**Scientist:** The target is a bacterial macro domain-containing protein, possibly just one domain of it. Its site consists mostly of loops rich in glycine.

Target sequence: MIRVVEGDITRLAVDAIVNAANSSLLGGGGVDGAIHRAAGIELKAYCQSLGGCKAGDARITPGFGLKARWVIHTVGPVWRGGDQGEPALLESCYRRCFQLAQENRIRGIAFPAISTGVYGYPKEAAARIALRVMTRHADSFEITACCFAAEDAALYRQMLRAGEFLQH

Starting minibinder: SFDEALVVIKENFGNKEILGEKVREMLRSGQVTKEVLVRALERAIKIAESAGESKEDIEELKELLREIQ

Computed backbone of the complex, before any changes:
Amino acid sequence: MIRVVEGDITRLAVDAIVNAANSSLLGGGGVDGAIHRAAGIELKAYCQSLGGCKAGDARITPGFGLKARWVIHTVGPVWRGGDQGEPALLESCYRRCFQLAQENRIRGIAFPAISTGVYGYPKEAAARIALRVMTRHADSFEITACCFAAEDAALYRQMLRAGEFLQH
Amino acid sequence: SFDEALVVIKENFGNKEILGEKVREMLRSGQVTKEVLVRALERAIKIAESAGESKEDIEELKELLREIQ
Repeated sequence: MIRVVEGDITRLAVDAIVNAANSSLLGGGGVDGAIHRAAGIELKAYCQSLGGCKAGDARITPGFGLKARWVIHTVGPVWRGGDQGEPALLESCYRRCFQLAQENRIRGIAFPAISTGVYGYPKEAAARIALRVMTRHADSFEITACCFAAEDAALYRQMLRAGEFLQH
Repeated sequence: SFDEALVVIKENFGNKEILGEKVREMLRSGQVTKEVLVRALERAIKIAESAGESKEDIEELKELLREIQ
């Protein structure tokens, strides 16, 4: 099952939320900053021990002060025009998040948009990759696509209504 | 190069302390000129504005731009 919500991912009562992190894992802007603020300082201290994370990969941590039990931190690609492997890296972010969720017996997982802020990934292309991978896992997970902006939520809803991903 | 400076700025967006350290290191090392770094910051600001990033995080880029000019 995939549901689309517009809102603050840090307030969701799900098993895990995904953080659109940078490679240091030590905080940044947007959703990353909001997650660190809501989780409290223990999250940053824990992330220091992880030694970073490469683009296309993910790491799992406790949620600390968050309602979610877990945070899955993933590092999306910086957009460089689309011919530097960015689509495969973005797909890998989602795939790694589901692998970690499975390994930790997570059923409910919420995703923000990944790489579509200052990283510059085109929003429609990124949404298509996200929804393709989410649809592959929709029978195994309760998936929330948590969009900060109403325009992004509308894009996700339209793509799901169009039936682009129903072939399972 | 301009492209590499832009990537570093994007990767550290929203972390004022780390971003400042990276920008000052790029200048100190001589890997980019001040002119190239100014252009990279200006480009990052435009991209962040178009993407709807928070005004607070964008202002951090603008403050850093003023500092190095």

How do they meet?

**Colleague:** All structures and outcomes here are computed predictions, untested by experiment. The helical binder gathers Lys10, Phe13, Ile47, Ala48 and Glu53 around target Val118. Along another loop, binder Asn15, Phe13 and Asp57 hydrogen-bond to the backbones of target Gly27, Gly29 and Gly30, respectively.

**Scientist:** What happens with alanine in place of the binder's Val23?

**Colleague:** Predicted affinity stays about the same. Neither side chain makes a lasting target contact from this spot in helix 2. The starting design remains the parent sequence, the one each candidate is built from and compared with.

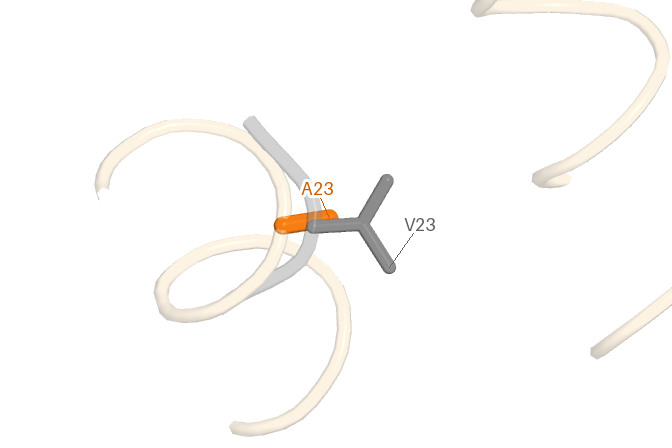
Alanine in place of Val23, with the old side chain gray and the new one orange; target residues, otherwise blue, are too distant to appear. Throughout, dashed lines are the polar contacts of just the one model drawn; a bond that most other predictions lack is treated as absent in the text.

**Scientist:** And lysine in place of Ala51?

**Colleague:** It is predicted to leave binding essentially unchanged. This helix 3 position keeps touching target Gly117, and lysine also reaches target Gly120, apparently to little benefit. It is not kept.

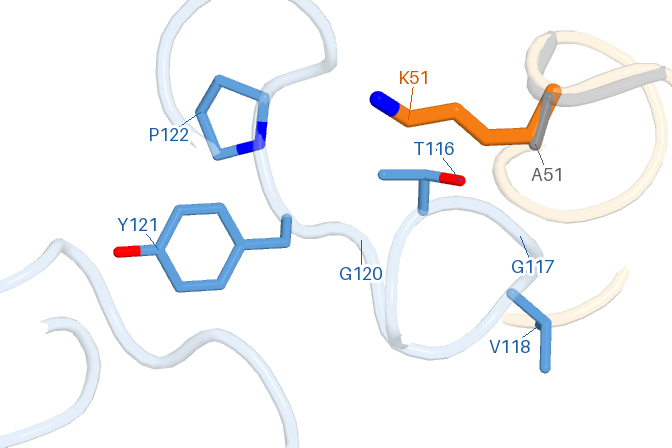
Lysine in place of Ala51, near target Gly117 and Gly120.

**Scientist:** What about glycine in place of Lys10?

**Colleague:** Predicted affinity falls sharply. From helix 1, lysine lies against target Val78, Val118 and Tyr119, whereas the glycine candidate cannot be placed reliably. Losing lysine's long hydrocarbon stem probably removes useful packing, and glycine may also loosen the helix.

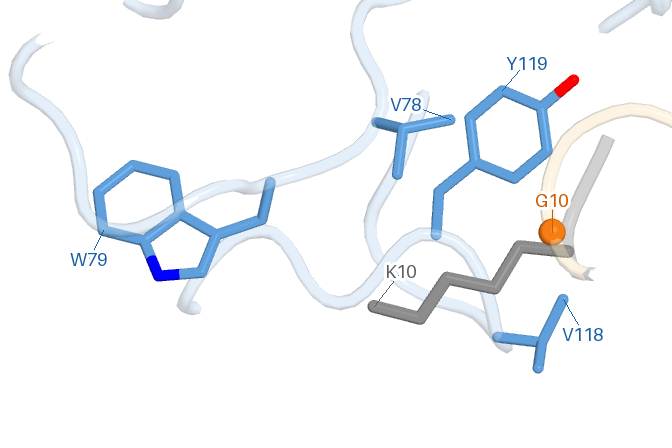
Glycine in place of Lys10, overlaid on the parent's pose beside target Val78, Val118 and Tyr119.

**Scientist:** Suppose we combine alanine in place of Lys10, glycine in place of Ala44 and aspartate in place of Glu53?

**Colleague:** That is predicted to impair binding severely. Ala10 retains lysine's neighbors, and position 44 in helix 3 still only grazes target Val118. The shorter loop residue Asp53 keeps its hydrogen bond to that valine's backbone but stops packing against it. Thinner packing may be responsible, though no substitution can be singled out.

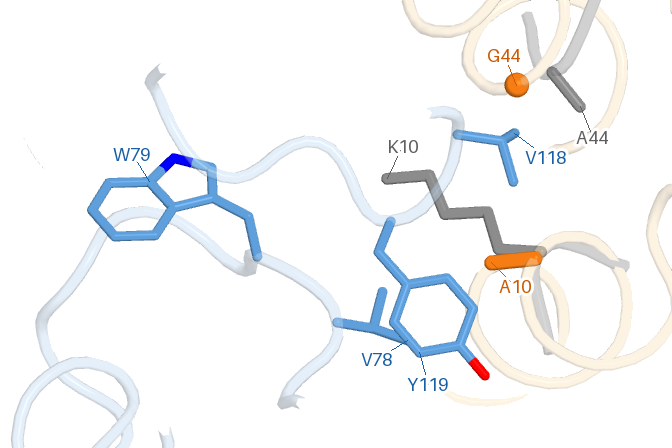
Alanine in place of Lys10 and glycine in place of Ala44, near target Val78, Val118 and Tyr119.

**Scientist:** How does phenylalanine in place of Lys10 fare?

**Colleague:** Predicted affinity falls steeply. Lysine's contacts with target Val78, Val118 and Tyr119 give way to an uncertain binding arrangement. Hydrophobicity alone seems insufficient here, and a rigid ring may not fit where a flexible chain does.

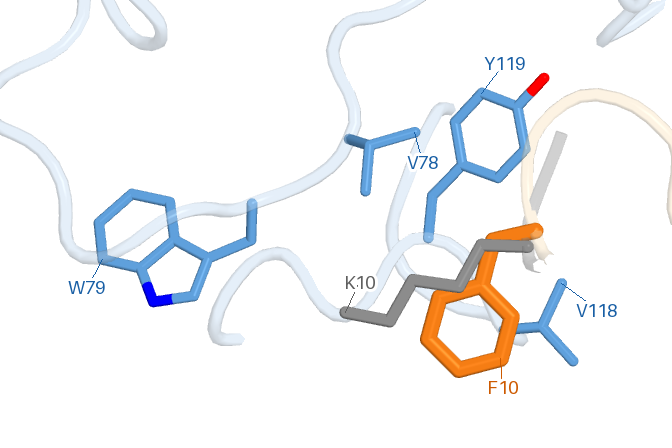
Phenylalanine in place of Lys10, beside target Val78, Val118 and Tyr119.

**Scientist:** And glutamate in place of Ser54?

**Colleague:** This substitution is predicted to improve binding. Serine in this binder loop has no consistent partner, while the longer, negatively charged glutamate forms a salt bridge with target Arg37, the likely source of the gain. This candidate becomes the parent sequence.

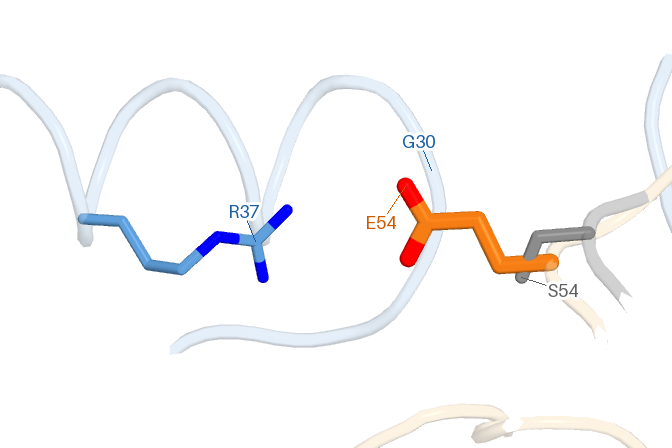
Glutamate in place of Ser54, with target Gly30 and Arg37.

**Scientist:** What about arginine in place of Val7, glutamine in place of Lys10 and histidine in place of Phe13?

**Colleague:** Predicted affinity falls. In helix 1, Val7 touches target Val78 and Arg80; arginine loses the former and brings a positive charge close to the latter. Gln10 loses target Tyr119 but hydrogen-bonds to target Val118's backbone. His13 preserves phenylalanine's contacts, and binder Asp57 regains a bond to target Gly30. Charge repulsion is plausible, but is not isolated.

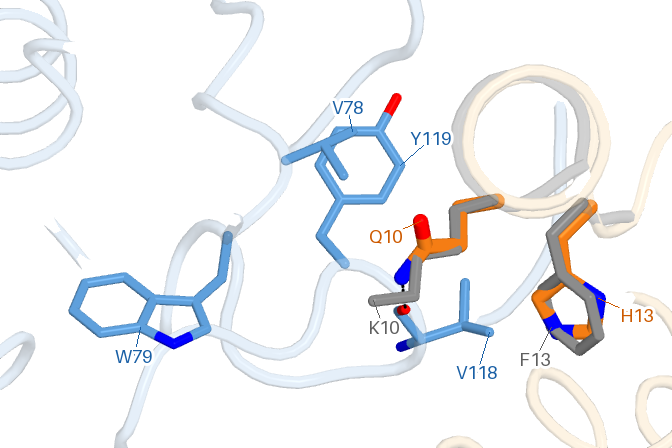
Glutamine in place of Lys10 and histidine in place of Phe13, near target Val78, Val118 and Tyr119.

**Scientist:** What does glutamate in place of Asn15 do?

**Colleague:** It is predicted to impair binding greatly. This loop position still hydrogen-bonds to target Gly27's backbone and adds packing against target Gly27 and Gly28, so the contacts don't explain the loss. Perhaps a charge is poorly accommodated so near that backbone.

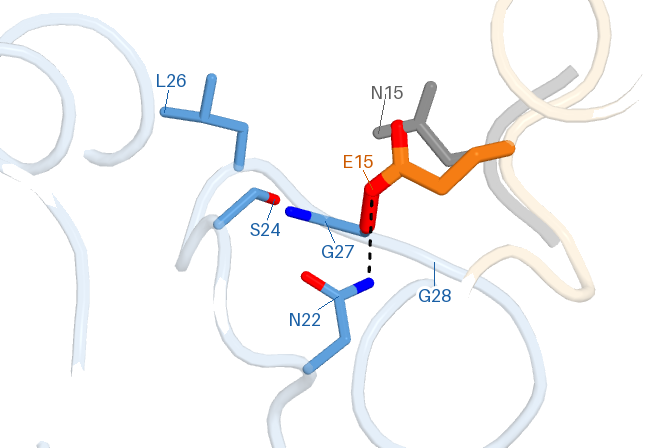
Glutamate in place of Asn15, beside target Leu26, Gly27 and Gly28.

**Scientist:** And glutamine in place of Gly14, threonine in place of Asn15 and methionine in place of Asp57?

**Colleague:** Predicted affinity falls a long way, and no dependable pose emerges. In the parent sequence, Asn15 bonds to target Gly27, while loop residue Gly14 and helix 4's Asp57 skim the target's Gly28 to Gly30 stretch. Together, the new side chains may disturb that close approach.

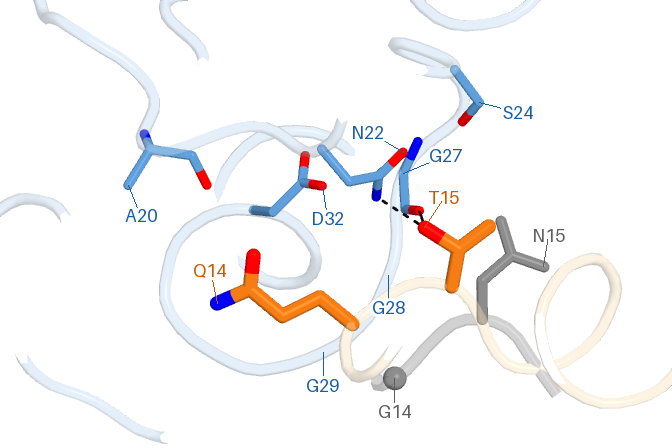
Threonine in place of Asn15 and glutamine in place of Gly14, near target Gly27, Gly28 and Gly29.

**Scientist:** How about glutamine in place of Phe13, valine in place of Ile47 and leucine in place of Glu53?

**Colleague:** Together they are predicted to impair binding heavily, leaving the binder's placement unresolved. All three original residues touch target Val118, and Glu53 also bonds to its backbone, which leucine's side chain cannot do. Disruption of that cluster is a likely cause.

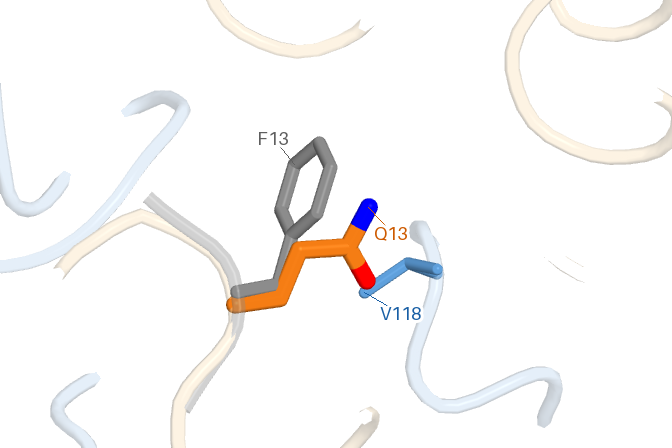
Glutamine in place of Phe13, overlaid on the parent's pose beside target Val118.

**Scientist:** What follows from valine in place of Ala51?

**Colleague:** Predicted affinity holds roughly level. Valine still meets target Gly117, although binder Ala48 loses contact with target Val118 and binder Glu53 with target Gly117. Those contacts appear dispensable here. The parent sequence keeps alanine.

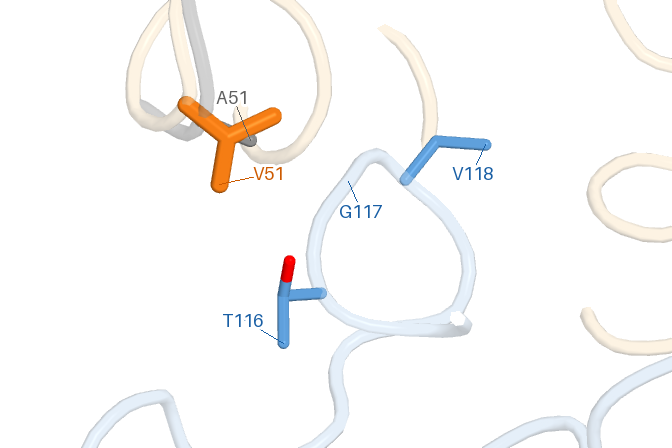
Valine in place of Ala51, near target Thr116, Gly117 and Val118.

**Scientist:** And glutamate in place of Phe13, leucine in place of Gly14 and tryptophan in place of Ile47?

**Colleague:** There is a large fall in predicted affinity, with no trustworthy pose. Originally, Phe13 and Ile47 rest against target Val118, and Gly14 brushes target Gly28 and Gly29. Charge beside the valine and extra bulk could each interfere.

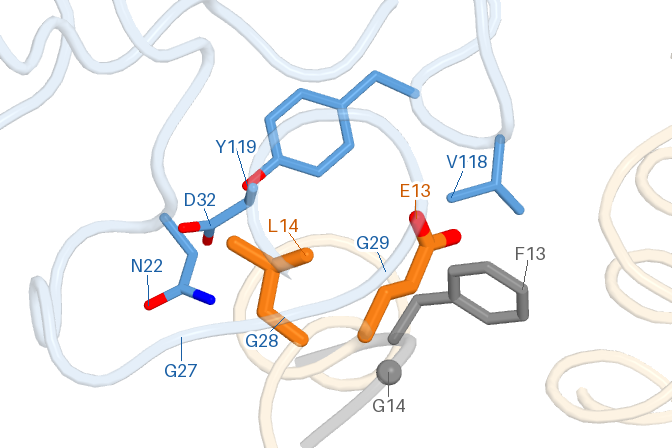
Glutamate in place of Phe13 and leucine in place of Gly14, overlaid on the parent's pose near target Gly28, Gly29 and Val118.

**Scientist:** What about valine in place of Glu11, serine in place of Ala51 and leucine in place of Asp57?

**Colleague:** This combination is predicted to impair binding strongly, and its docking is uncertain. In the parent sequence, helix 1's Glu11 lightly contacts target Asn22, Val78 and Tyr119, Ala51 meets target Gly117, and Asp57 skims target Gly29 and Gly30. Such modest contacts leave the cause unclear.

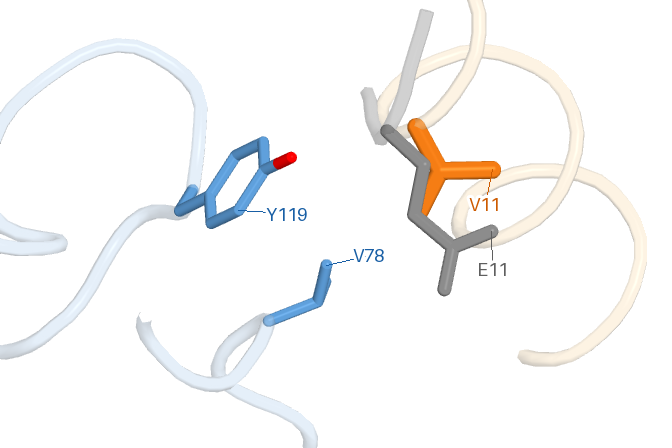
Valine in place of Glu11, with target Val78 and Tyr119.

**Scientist:** Suppose the candidate has tryptophan in place of Lys16, valine in place of Ala51 and serine in place of Glu54?

**Colleague:** Predicted affinity falls markedly. Position 16 in helix 2 has no persistent target contact either way, and Val51 comes with the same packing losses as before. Ser54 gives up the bridge to target Arg37, and binder Asn15 loses its bond to target Gly27. Since Val51 alone is tolerated, those polar losses are likelier contributors.

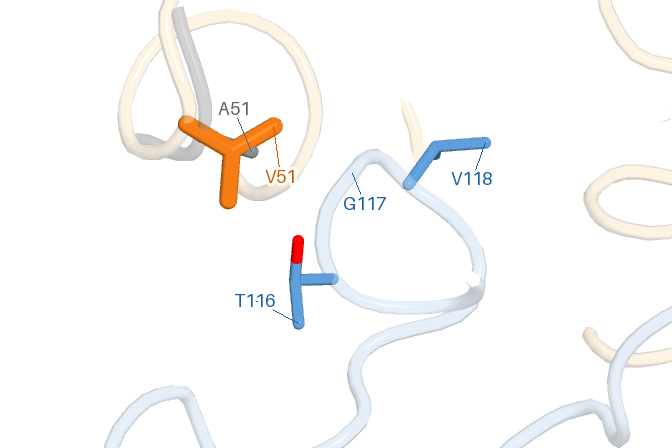
Valine in place of Ala51, beside target Thr116, Gly117 and Val118.

**Scientist:** And tyrosine in place of Glu54?

**Colleague:** It is predicted to impair binding severely. Tyrosine trades the salt bridge with target Arg37 for contact with target Gly29, Gly30 and Val118. Binder Lys10 gains a bond to that valine's backbone, but binder Asn15 loses its hydrogen bond, and Ala48 and Ala51 their packing. The ring seems to shift the binder unfavorably.

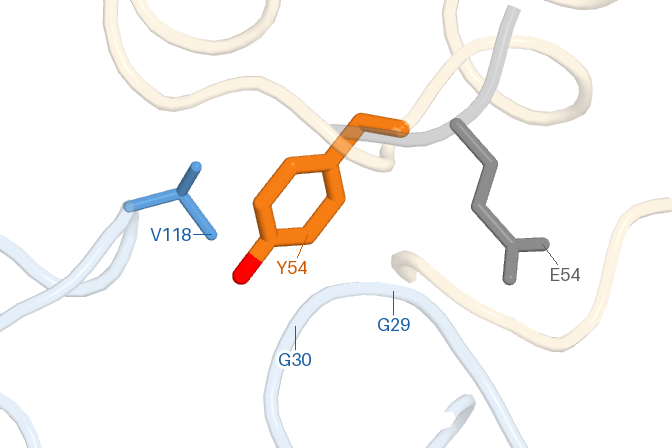
Tyrosine in place of Glu54, with the old binder overlaid on the new pose near target Gly29, Gly30 and Val118.

**Scientist:** How does leucine in place of Glu11 fare?

**Colleague:** Predicted affinity falls sharply. Leucine settles against target Val78, which glutamate only brushes, but binder Phe13 and Asn15 lose their bonds to target Gly29 and Gly27. Closer packing on one loop may pull the binder away from another.

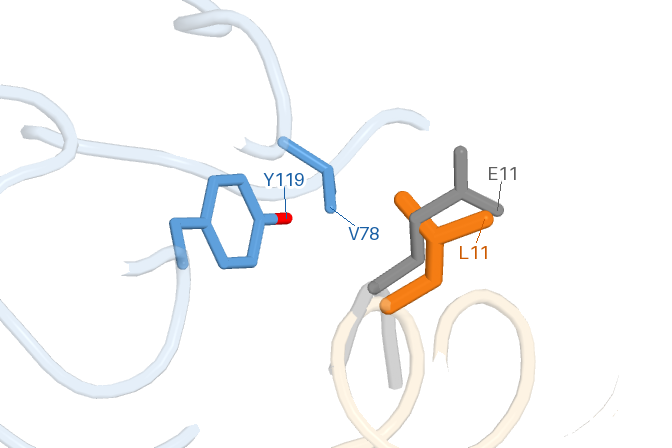
Leucine in place of Glu11, beside target Val78 and Tyr119.

**Scientist:** What about threonine in place of Gly14, asparagine in place of Ile18 and glutamine in place of Ala48?

**Colleague:** They are predicted to impair binding greatly, and the complex has no reliable arrangement. Beforehand, Gly14 skims target Gly28 and Gly29, helix 2's Ile18 grazes target Ser24, and Ala48 touches target Val118. Crowding at position 14 would fit all its replacements, but each comes with other substitutions.

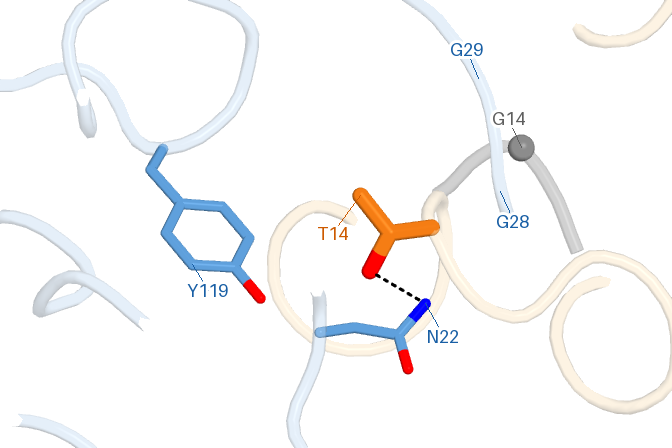
Threonine in place of Gly14, near target Asn22, Gly28, Gly29 and Tyr119.

**Scientist:** And glutamate in place of Lys16, leucine in place of Ala44 and lysine in place of Ala51?

**Colleague:** Predicted affinity rises greatly, and all three are kept. Leu44 rests against target Val118, which alanine hardly reaches. Lys51 still touches target Gly117 and adds a hydrogen bond to target Thr116's backbone, while position 16 remains without a steady partner. Binder Ala48 loses its packing, and binder Glu53 loses its contact with target Gly117 and its bond to target Val118. Fuller hydrophobic cover of that valine may outweigh these losses, but the credit cannot be assigned, and Lys51 alone makes little difference in the starting design.

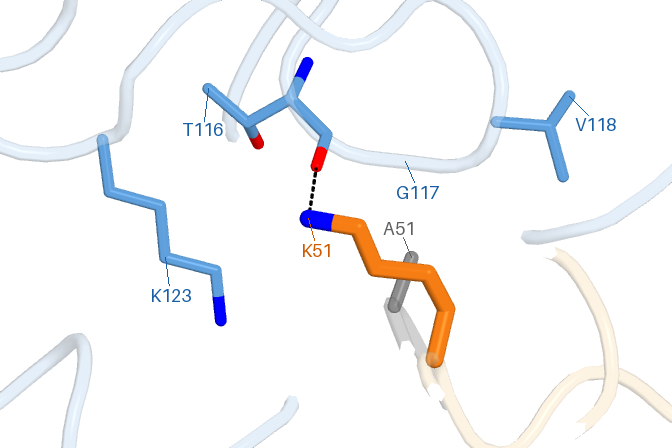
Lysine in place of Ala51, with target Thr116, Gly117, Val118 and Lys123.

**Scientist:** Which design is best overall?

**Colleague:** That candidate, carrying Glu16, Leu44, Lys51 and Glu54. Its predicted affinity is far above the starting design's, and its interface is modelled with confidence.

Final sequence: SFDEALVVIKENFGNEEILGEKVREMLRSGQVTKEVLVRALERLIKIAESKGEEKEDIEELKELLREIQ

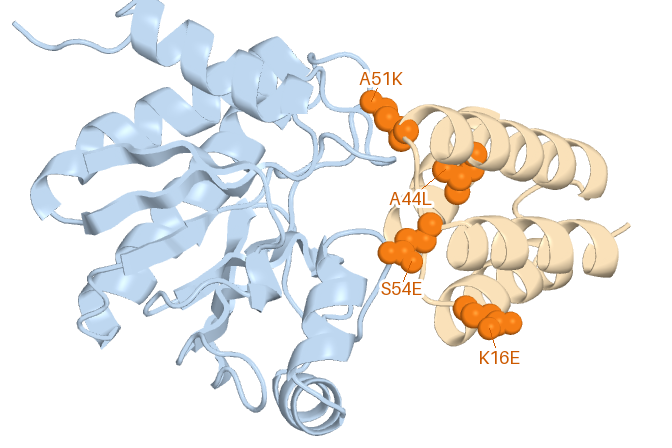
The final complex, with the target pale blue, the binder pale orange and side chains that differ from the start as orange spheres.

**Scientist:** So what does this target want from a binder?

**Colleague:** The predictions favor hydrophobic cover around target Val118, supplied by binder Phe13, Leu44 and Ile47, with a long, flexible Lys10 also reaching target Val78. They favor hydrogen bonds to the target's Leu26 to Gly29 backbone, from binder Phe13's backbone and a small, neutral Asn15. An acidic residue at binder position 54 suits target Arg37, while position 51 accepts alanine, valine or lysine.

They disfavor glycine or phenylalanine at binder position 10, leucine at 11, glutamate at 15 and tyrosine at 54. Less certainly, because the evidence comes from combinations, they argue for keeping Gly14 and avoiding positive charge near target Arg80. Added packing is disfavored when it costs the hydrogen bonds to the target's glycine-rich loop.